The target is a chitin-binding type-3 domain-containing protein from Atopobiaceae.

Target sequence: MLSGHLVAGGMVLIDGTGLPIVETEPPAPMDGYTARYSWQSGPGAITQIWEMAPETGTVTEAMERLAKMNAMSLPDNEALEVVALFPKWHYDTVYSAGTKVQYGGKLYKCLQDHTSQKDWTPNAAPSLWAEVLPGQDGKVGQWLQPDSTNGYRMGDVVTHNGKRWKSTADNNVWEPGSTGAPWQELAANTN

Starting minibinder sequence: QRRTRVEEIRARNYNGNPITIIIKGIYEYEDEDTVTLIVYIIVIDSNGRVRIYASRKRERIRR

Modelled complex:
């Protein structure tokens, strides 16, 4: 019979003194889980206890990390398709200008260094966050209505109502085709 | 030997349209703790359009 002492970290020293050490049956195998054990002192024995934990595959961690790095490198039009790969906004978090996060199914860009607060959600804090829109990264994108922080710049090209439009102003928050809006309709591609 | 792992994520894009994101890793151990890993991001939009993004990295990992 093995005997010994419980030591730090749920380990045992087996030296023939102290309490009996009781090994137990491991749990049934489970896909995606690994069985781990530790030791626990009880009345008159030190008993092996088992826990099923999710596998922490280091290849899986690398896959996820590399996929998220890929997303961060995408042009904005492509990044908007995979918003789910971006970090979720959370309060009490340090953010640097330029960082992108998801919130409410949208992608937001941090405008200035700050520590987030519960009441300063990306959609409620336009001095801190701007929603990312298609068509602002030098590529053509579908027009979406901006707010006061994220208007189109001069030269941006968007599609809207089946037409292509080039912005003729900075801070352009107007719908293409509306009266007086600073958009120039472009000729259709004839290929 | 080359090995494959696949993860599927059902999500919505910025317009709220359903998309499927498939993360596919193809990897081979170079030695006991080093792997060459190719990661594909495959995006299938609600119209069935497929876009594929790839990157490659050599990683030091646990076994």
């Amino acid at each position: 019979m093995l005997s010994g002492h419980l030591v730090a970290g749920g380990m045992v020293l087996i030296d023939g003194t102290g309490l009996p050490i009781v090994e137990t049956e491991p749990p049934a195998p489970m896909d995606g889980y690994t069985a781990r054990y530790s030791w626990q002192s009880g009345p008159g024995a030190i008993t092996q206890i088992w826990e099923m934990a999710p596998e922490t595959g280091t290849v899986t961690e690398a896959m996820e990390r590399l996929a998220k790095m890929n997303a961060m490198s995408l042009p904005d039009n492509e990044a908007l398709e995979v918003v789910a790969l971006f970090p979720k906004w959370h309060y009490d978090t340090v953010y640097s200008a330029g960082t992108k996060v998801q919130y409410g199914g949208k992608l937001y860009k941090c405008l200035q260094d700050h520590t987030s607060q519960k009441d300063w959600t990306p959609n409620a804090a336009p001095s801190l966050w701007a929603e990312v829109l298609p068509g602002q990264d030098g590529k053509v994108g579908q027009w979406l209505q901006p707010d006061s922080t994220n208007g189109y710049r001069m030269g941006d090209v968007v599609t809207h109502n089946g037409k292509r439009w080039k912005s003729t102003a900075d801070n352009n928050v107007w719908e293409p085709g509306s009266t007086g809006a600073p958009w120039q309709e472009l000729a259709a591609n004839t290929n | 030997q080359r090995r494959t792992r696949v993860e599927e994520i059902r999500a919505r894009n910025y317009n709220g349209n359903p998309i499927t994101i498939i993360i596919k890793g193809i990897y081979e151990y170079e030695d006991e703790d080093t792997v060459t890993l190719i990661v594909y991001i495959i995006v299938i939009d609600s119209n069935g359009r497929v876009r594929i993004y790839a990157s490659r990295k050599r990683e030091r990992i646990r076994r």

Nothing here was measured: every structure and every effect on binding is a computer prediction.

## Mutant 1: positions 21 and 61

The starting design is the current lead, and the swaps are I to L at position 21 and I to T at position 61. Under these swaps, predicted binding is far worse.

In the lead, I21 on the second strand rests against the target's V82 and L85, while I61, in a loop, meets target T58. Leucine changes the branching and threonine adds polarity, but the mutant cannot be placed reliably on the target, so the cause stays open.

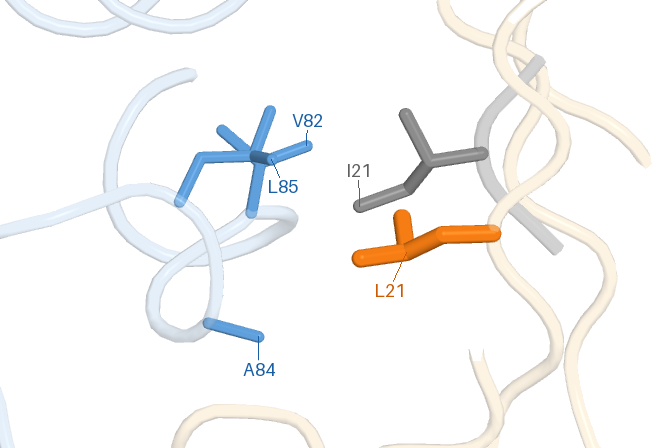
I to L at position 21 near target V82, A84 and L85, with the old side chain gray, the new one orange and target residues blue. Each close-up shows one of several predicted models, with close polar atoms joined by dashes; some don't hold up in repeat predictions, and the text doesn't count them.

## Mutant 2: positions 21 and 41

Should I to W be made at both positions 21 and 41, recognition of the target is expected to deteriorate sharply.

Binder I41, on the third strand, contacts target A67 and shares L85 with I21. Two tryptophans may be too bulky for this hydrophobic patch, though no dependable bound structure emerges to confirm it.

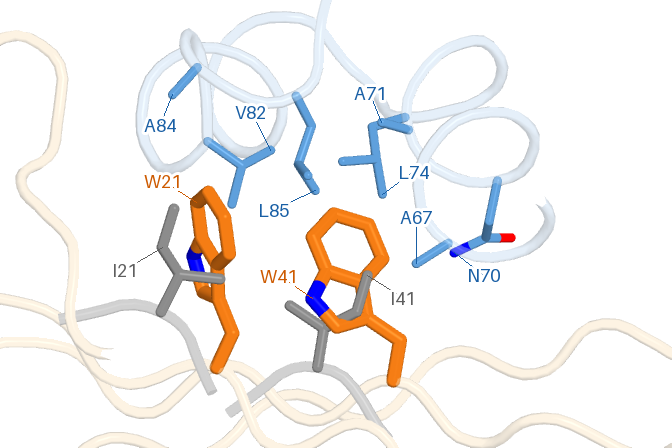
I to W at positions 21 and 41, with target A67, V82 and L85.

## Mutant 3: positions 14 and 39

Bottom line on Y to F at position 14 with V to T at position 39: poorer predicted binding.

In its loop, binder F14 keeps the tyrosine's backbone hydrogen bond to target L80 and its packing against L80, P134 and L144. Binder V39 sits against target M63, L66 and A67, whereas T39 only grazes M63 and L66. A hydroxyl on this greasy surface is the likelier culprit.

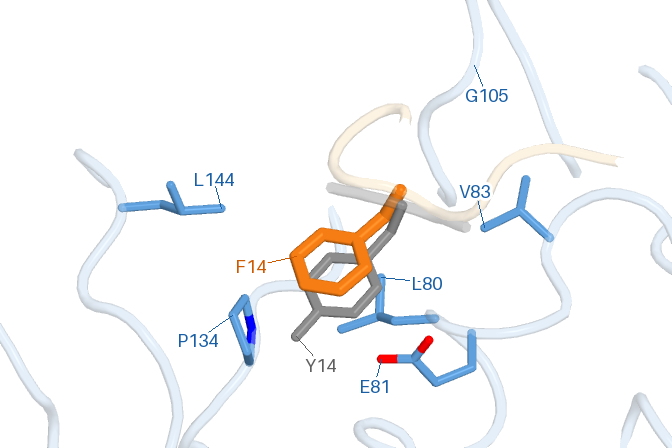
Y to F at position 14 near target L80, P134 and L144, with the old binder overlaid on the new pose.

## Mutant 4: positions 53 and 54

The variant with Y to F at position 53 and A to V at position 54 shows essentially unchanged predicted binding.

On the binder's fourth strand, F53 still lies against target L74 and E78 but loses the hydrogen bond to E78. Position 54 skims target N70 with either side chain. The ring at 53 seems to matter more than its hydroxyl. The current lead stays.

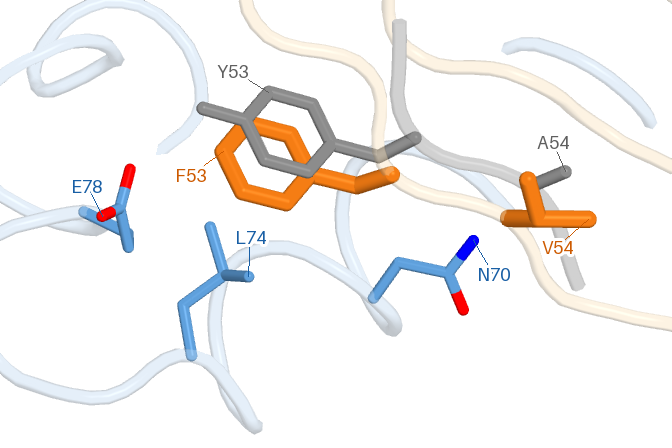
Y to F at position 53 and A to V at position 54, with target N70, L74 and E78.

## Mutant 5: positions 13 and 55

For N to R at position 13 with S to H at position 55, the predicted binding outlook is negative.

Binder N13, on the first strand, hydrogen-bonds to target E81, and R13 makes a salt bridge there instead. On the fourth strand, H55 touches target N70 without the serine's hydrogen bond. The binder shifts, losing Y14's backbone bond to target L80 and R51's salt bridge to target E78. The new charge pair apparently cannot repay these losses.

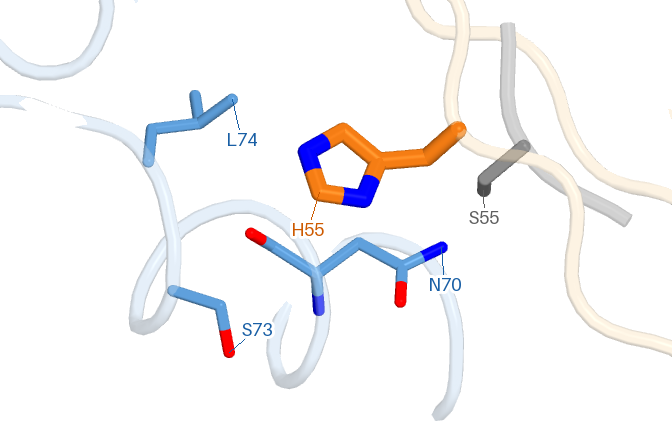
S to H at position 55 near target N70, S73 and L74, with the old binder overlaid on the new pose.

## Mutant 6: positions 11 and 27

Introducing A to K at position 11 and Y to Q at position 27 is predicted to lower binding greatly.

Binder A11 just reaches target A84, and Y27, on the second strand, leans on target V59. The mutant's placement is uncertain, but long polar side chains plausibly suit neither nonpolar partner.

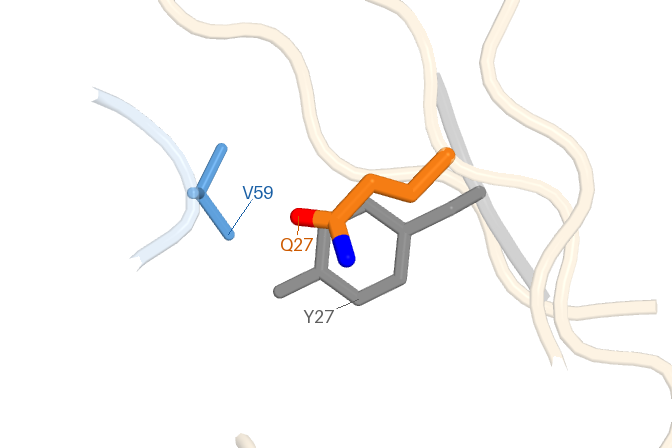
Y to Q at position 27, with target V59.

## Mutant 7: positions 25 and 29

Under G to L at position 25 and Y to M at position 29, modelled binding is much worse.

Both sit on the binder's second strand, G25 lightly touching target M63 and Y29 brushing V59. Such faint contacts do not explain the drop, and the mutant gives no trustworthy complex. Glycine may leave room that M63 needs.

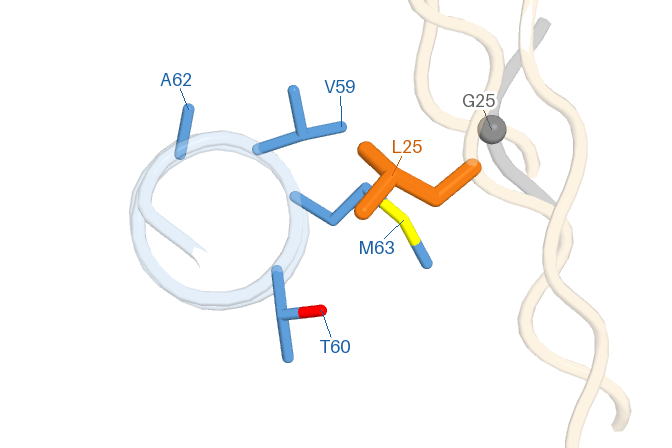
G to L at position 25 near target V59, A62 and M63, with the mutant overlaid on the earlier pose.

## Mutant 8: positions 25 and 53

Should G to K at position 25 and Y to H at position 53 be made, predicted recognition deteriorates severely.

Again no binding arrangement is convincing. Lysine, like leucine, could crowd target M63. Histidine also offers target L74 a smaller, more polar ring than tyrosine or phenylalanine, so either swap may be responsible.

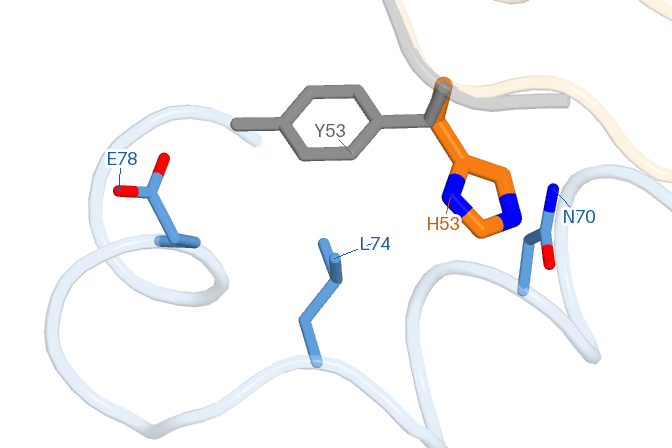
Y to H at position 53 near target N70, L74 and E78, with the mutant overlaid on the earlier pose.

## Mutant 9: positions 27 and 55

Bottom line on Y to L at position 27 with S to I at position 55: binding is expected to be poorer.

Binder L27 loses hold of target V59, and I55 touches target N70 but cannot hydrogen-bond through its side chain. Binder I61 gains contact with target A62, yet L37 leaves target M63, and both R51 and Y53 lose their polar links to target E78. As with histidine at 55, the missing bond to N70 may contribute.

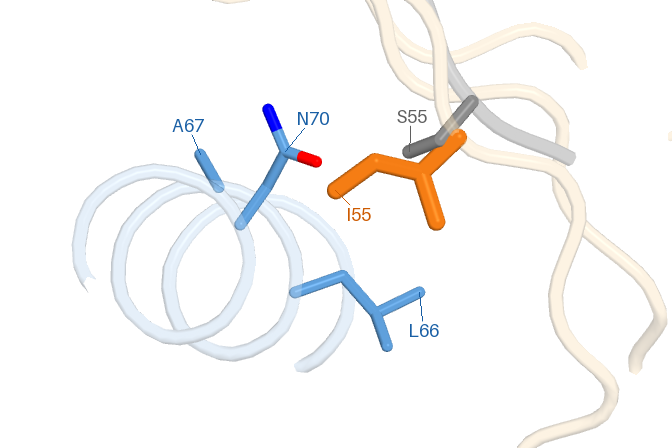
S to I at position 55, with target L66, A67 and N70.

## Mutant 10: positions 21 and 59

The variant with I to M at position 21 and E to M at position 59 shows poorer computed binding.

Binder M21 still meets target V82 and L85, and S55 settles closer against target N70. On the fourth strand, M59 gives up the glutamate's salt bridge with target R65 and most of its contact with A62. Either that loss or a looser fit from the flexible M21 could be the cost.

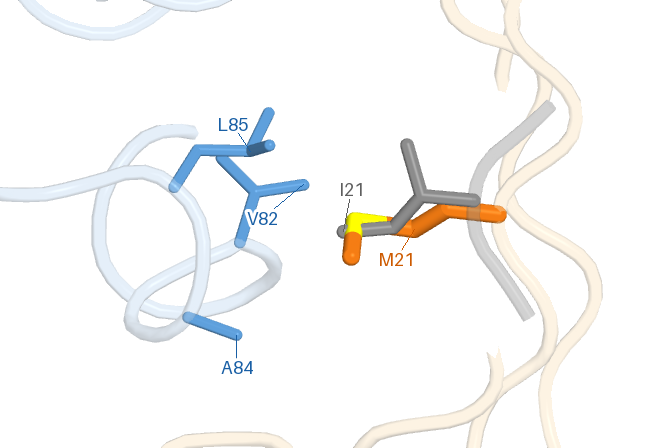
I to M at position 21, with target V82, A84 and L85.

## Mutant 11: positions 24 and 56

For K to L at position 24 with R to N at position 56, the predicted binding outlook is roughly neutral.

Binder position 24 grazes target M63 either way. R56 has no lasting partner, whereas N56, in a shifted complex, lies against target Y37 and hydrogen-bonds to it through backbone and side chain. New contacts evidently need not bring a net gain, and the swaps are not kept.

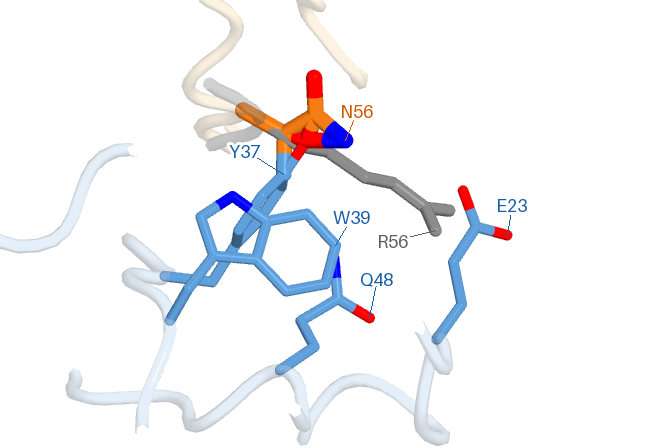
R to N at position 56 near target Y37 and W39, with the old binder overlaid on the new pose.

## Mutant 12: positions 13 and 14

Introducing N to D at position 13 and Y to R at position 14 is expected to lower binding.

Binder D13 loses target E81, probably because both are negative. R14 keeps target L144 and forms a salt bridge with E131, but abandons L80 and P134. The binder moves, and its Y53 switches its hydrogen bond from target E78 to E81. As in mutant 5, a salt bridge seems a poor exchange for the backbone bond to L80.

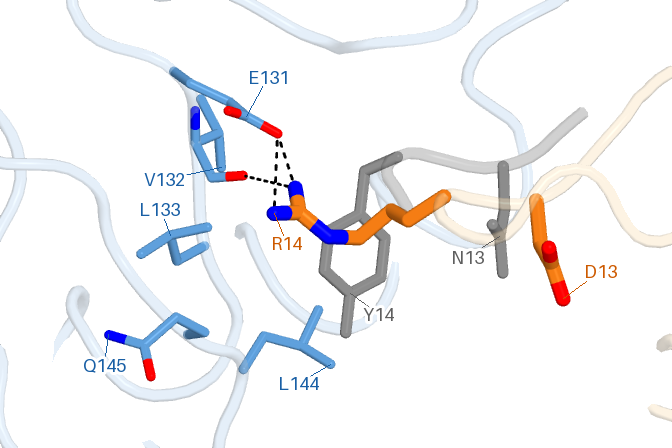
N to D at position 13 and Y to R at position 14 near target E131 and L144, with the old binder overlaid on the new pose.

## Mutant 13: positions 23 and 37

Under I to R at position 23 and L to F at position 37, predicted binding is far worse.

On the binder's middle strands, I23 covers target M63 and A67, and L37 covers A62 and M63. The mutant has no credible docking position. Burying a charge and adding a rigid ring could each disrupt this nonpolar center.

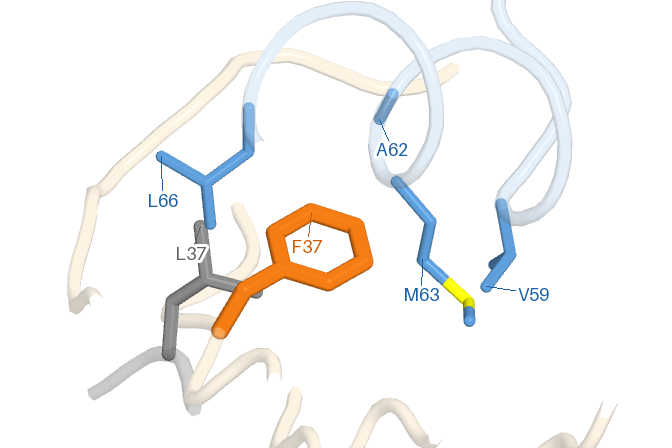
L to F at position 37, with target V59, A62, M63 and L66.

## Mutant 14: positions 27 and 62

Should Y to L at position 27 and R to H at position 62 be made, recognition is predicted to deteriorate.

Near the binder's tail, R62 lies against target T58 and makes a backbone hydrogen bond with it, while H62 only brushes it. The binder shifts and, as in mutant 9, L27 loses target V59 and L37 loses M63. The repetition suggests that Y27 helps seat this end of the sheet.

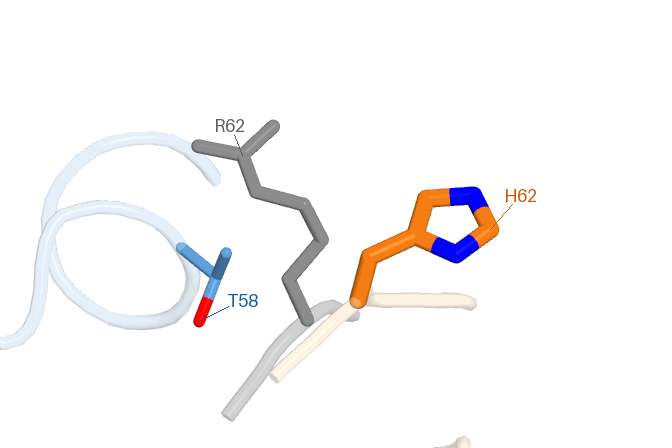
R to H at position 62 near target T58, with the old binder overlaid on the new pose.

## Mutant 15: positions 59 and 61

Bottom line on E to K at position 59 with I to L at position 61: predicted binding is about the same.

Binder K59 replaces the salt bridge to target R65 with a like-charge encounter, and L61 only skims target T58, V59 and A62. The contacts do not explain this tolerance. It suggests that the bridge is dispensable and casts suspicion on position 21 in mutant 10. The current lead stays.

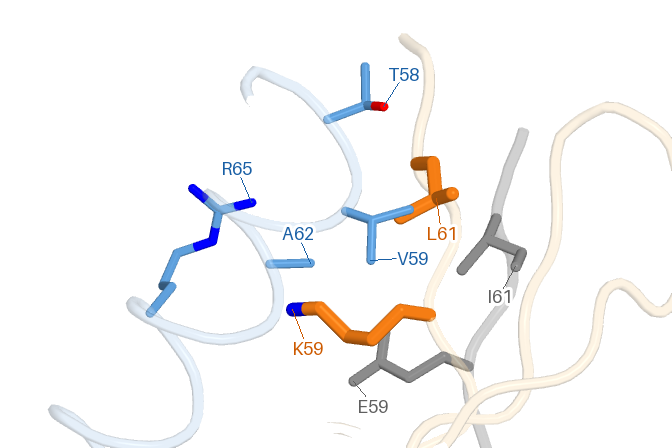
E to K at position 59 and I to L at position 61, with target T58, V59, A62 and R65.

## Mutant 16: positions 55 and 57

The variant with S to N at position 55 and K to Y at position 57 shows better predicted binding and becomes the current lead.

Unlike histidine or isoleucine, binder N55 keeps the hydrogen bond to target N70. It also bonds to target W39 and touches M11 and Y37. Binder Y57 retains the lysine's contact with target L66, reaches R36 and hydrogen-bonds to N70. As the binder shifts, R62 gains a backbone bond to target G57 and L37 leaves target A62. Tyrosine's ring and hydroxyl plausibly suit neighboring L66 and N70, though the two swaps cannot be credited separately.

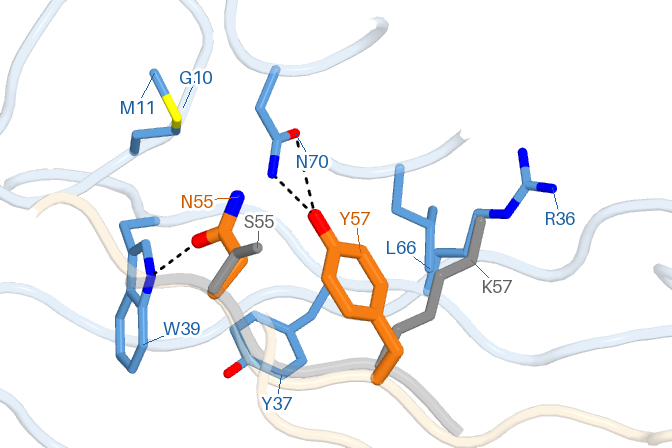
S to N at position 55 and K to Y at position 57 near target Y37, W39, L66 and N70, with the old binder overlaid on the new pose.

## Mutant 17: positions 5 and 23

For R to V at position 5 with I to L at position 23, added to the current lead, the predicted binding outlook is positive. Both swaps are kept.

On the binder's first strand, V5 contacts target M63 as arginine did, but without a charge. L23 keeps target M63 and A67 and extends to E64, while binder R62 loses its bond to target G57. A more hydrophobic, better-fitting cover for M63 may explain the gain, to which either swap could contribute.

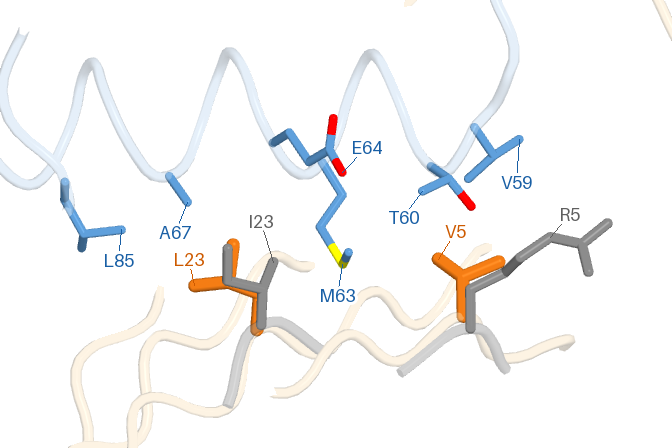
R to V at position 5 and I to L at position 23, with target M63, E64 and A67.

The best design overall carries V5, L23, N55 and Y57. Its interface is modelled with confidence, and its predicted binding is far better than that of the start.

Final sequence: QRRTVVEEIRARNYNGNPITIILKGIYEYEDEDTVTLIVYIIVIDSNGRVRIYANRYRERIRR

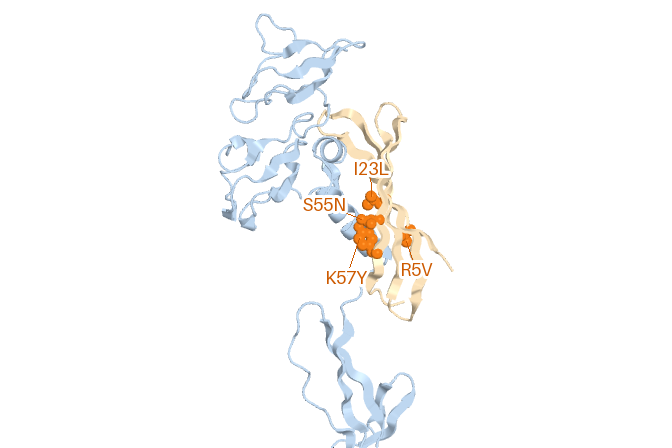
The final complex, with the target pale blue, the binder pale orange and the side chains that differ from the start as orange spheres.

## What this target wants

The predictions favor a hydrophobic sheet laid across the target's helices. Binder V5, L23, L37 and V39 cover target A62, M63, L66 and A67, while I21, I41 and V43 cover V82 and L85. Medium-sized aliphatic side chains suit these positions, with isoleucine the safest choice at 21 and glycine best left at 25.

Aromatic binder residues are favored around this core: position 14 against target L80, P134 and L144, Y27 against V59, position 53 against L74, and Y57 against L66. Phenylalanine appears able to serve at 53.

Among polar contacts, the predictions favor keeping binder N13's bond to target E81, position 14's backbone bond to L80, and a hydrogen bond to N70. In the final model Y57 supplies the last of these and N55 no longer makes a steady contact, so its role is uncertain.

The modelled results argue against charges, hydroxyls or large rings in the core, and against chasing salt bridges at the expense of the loop contact with target L80. Because every swap came with a partner, these preferences for single positions remain inferences.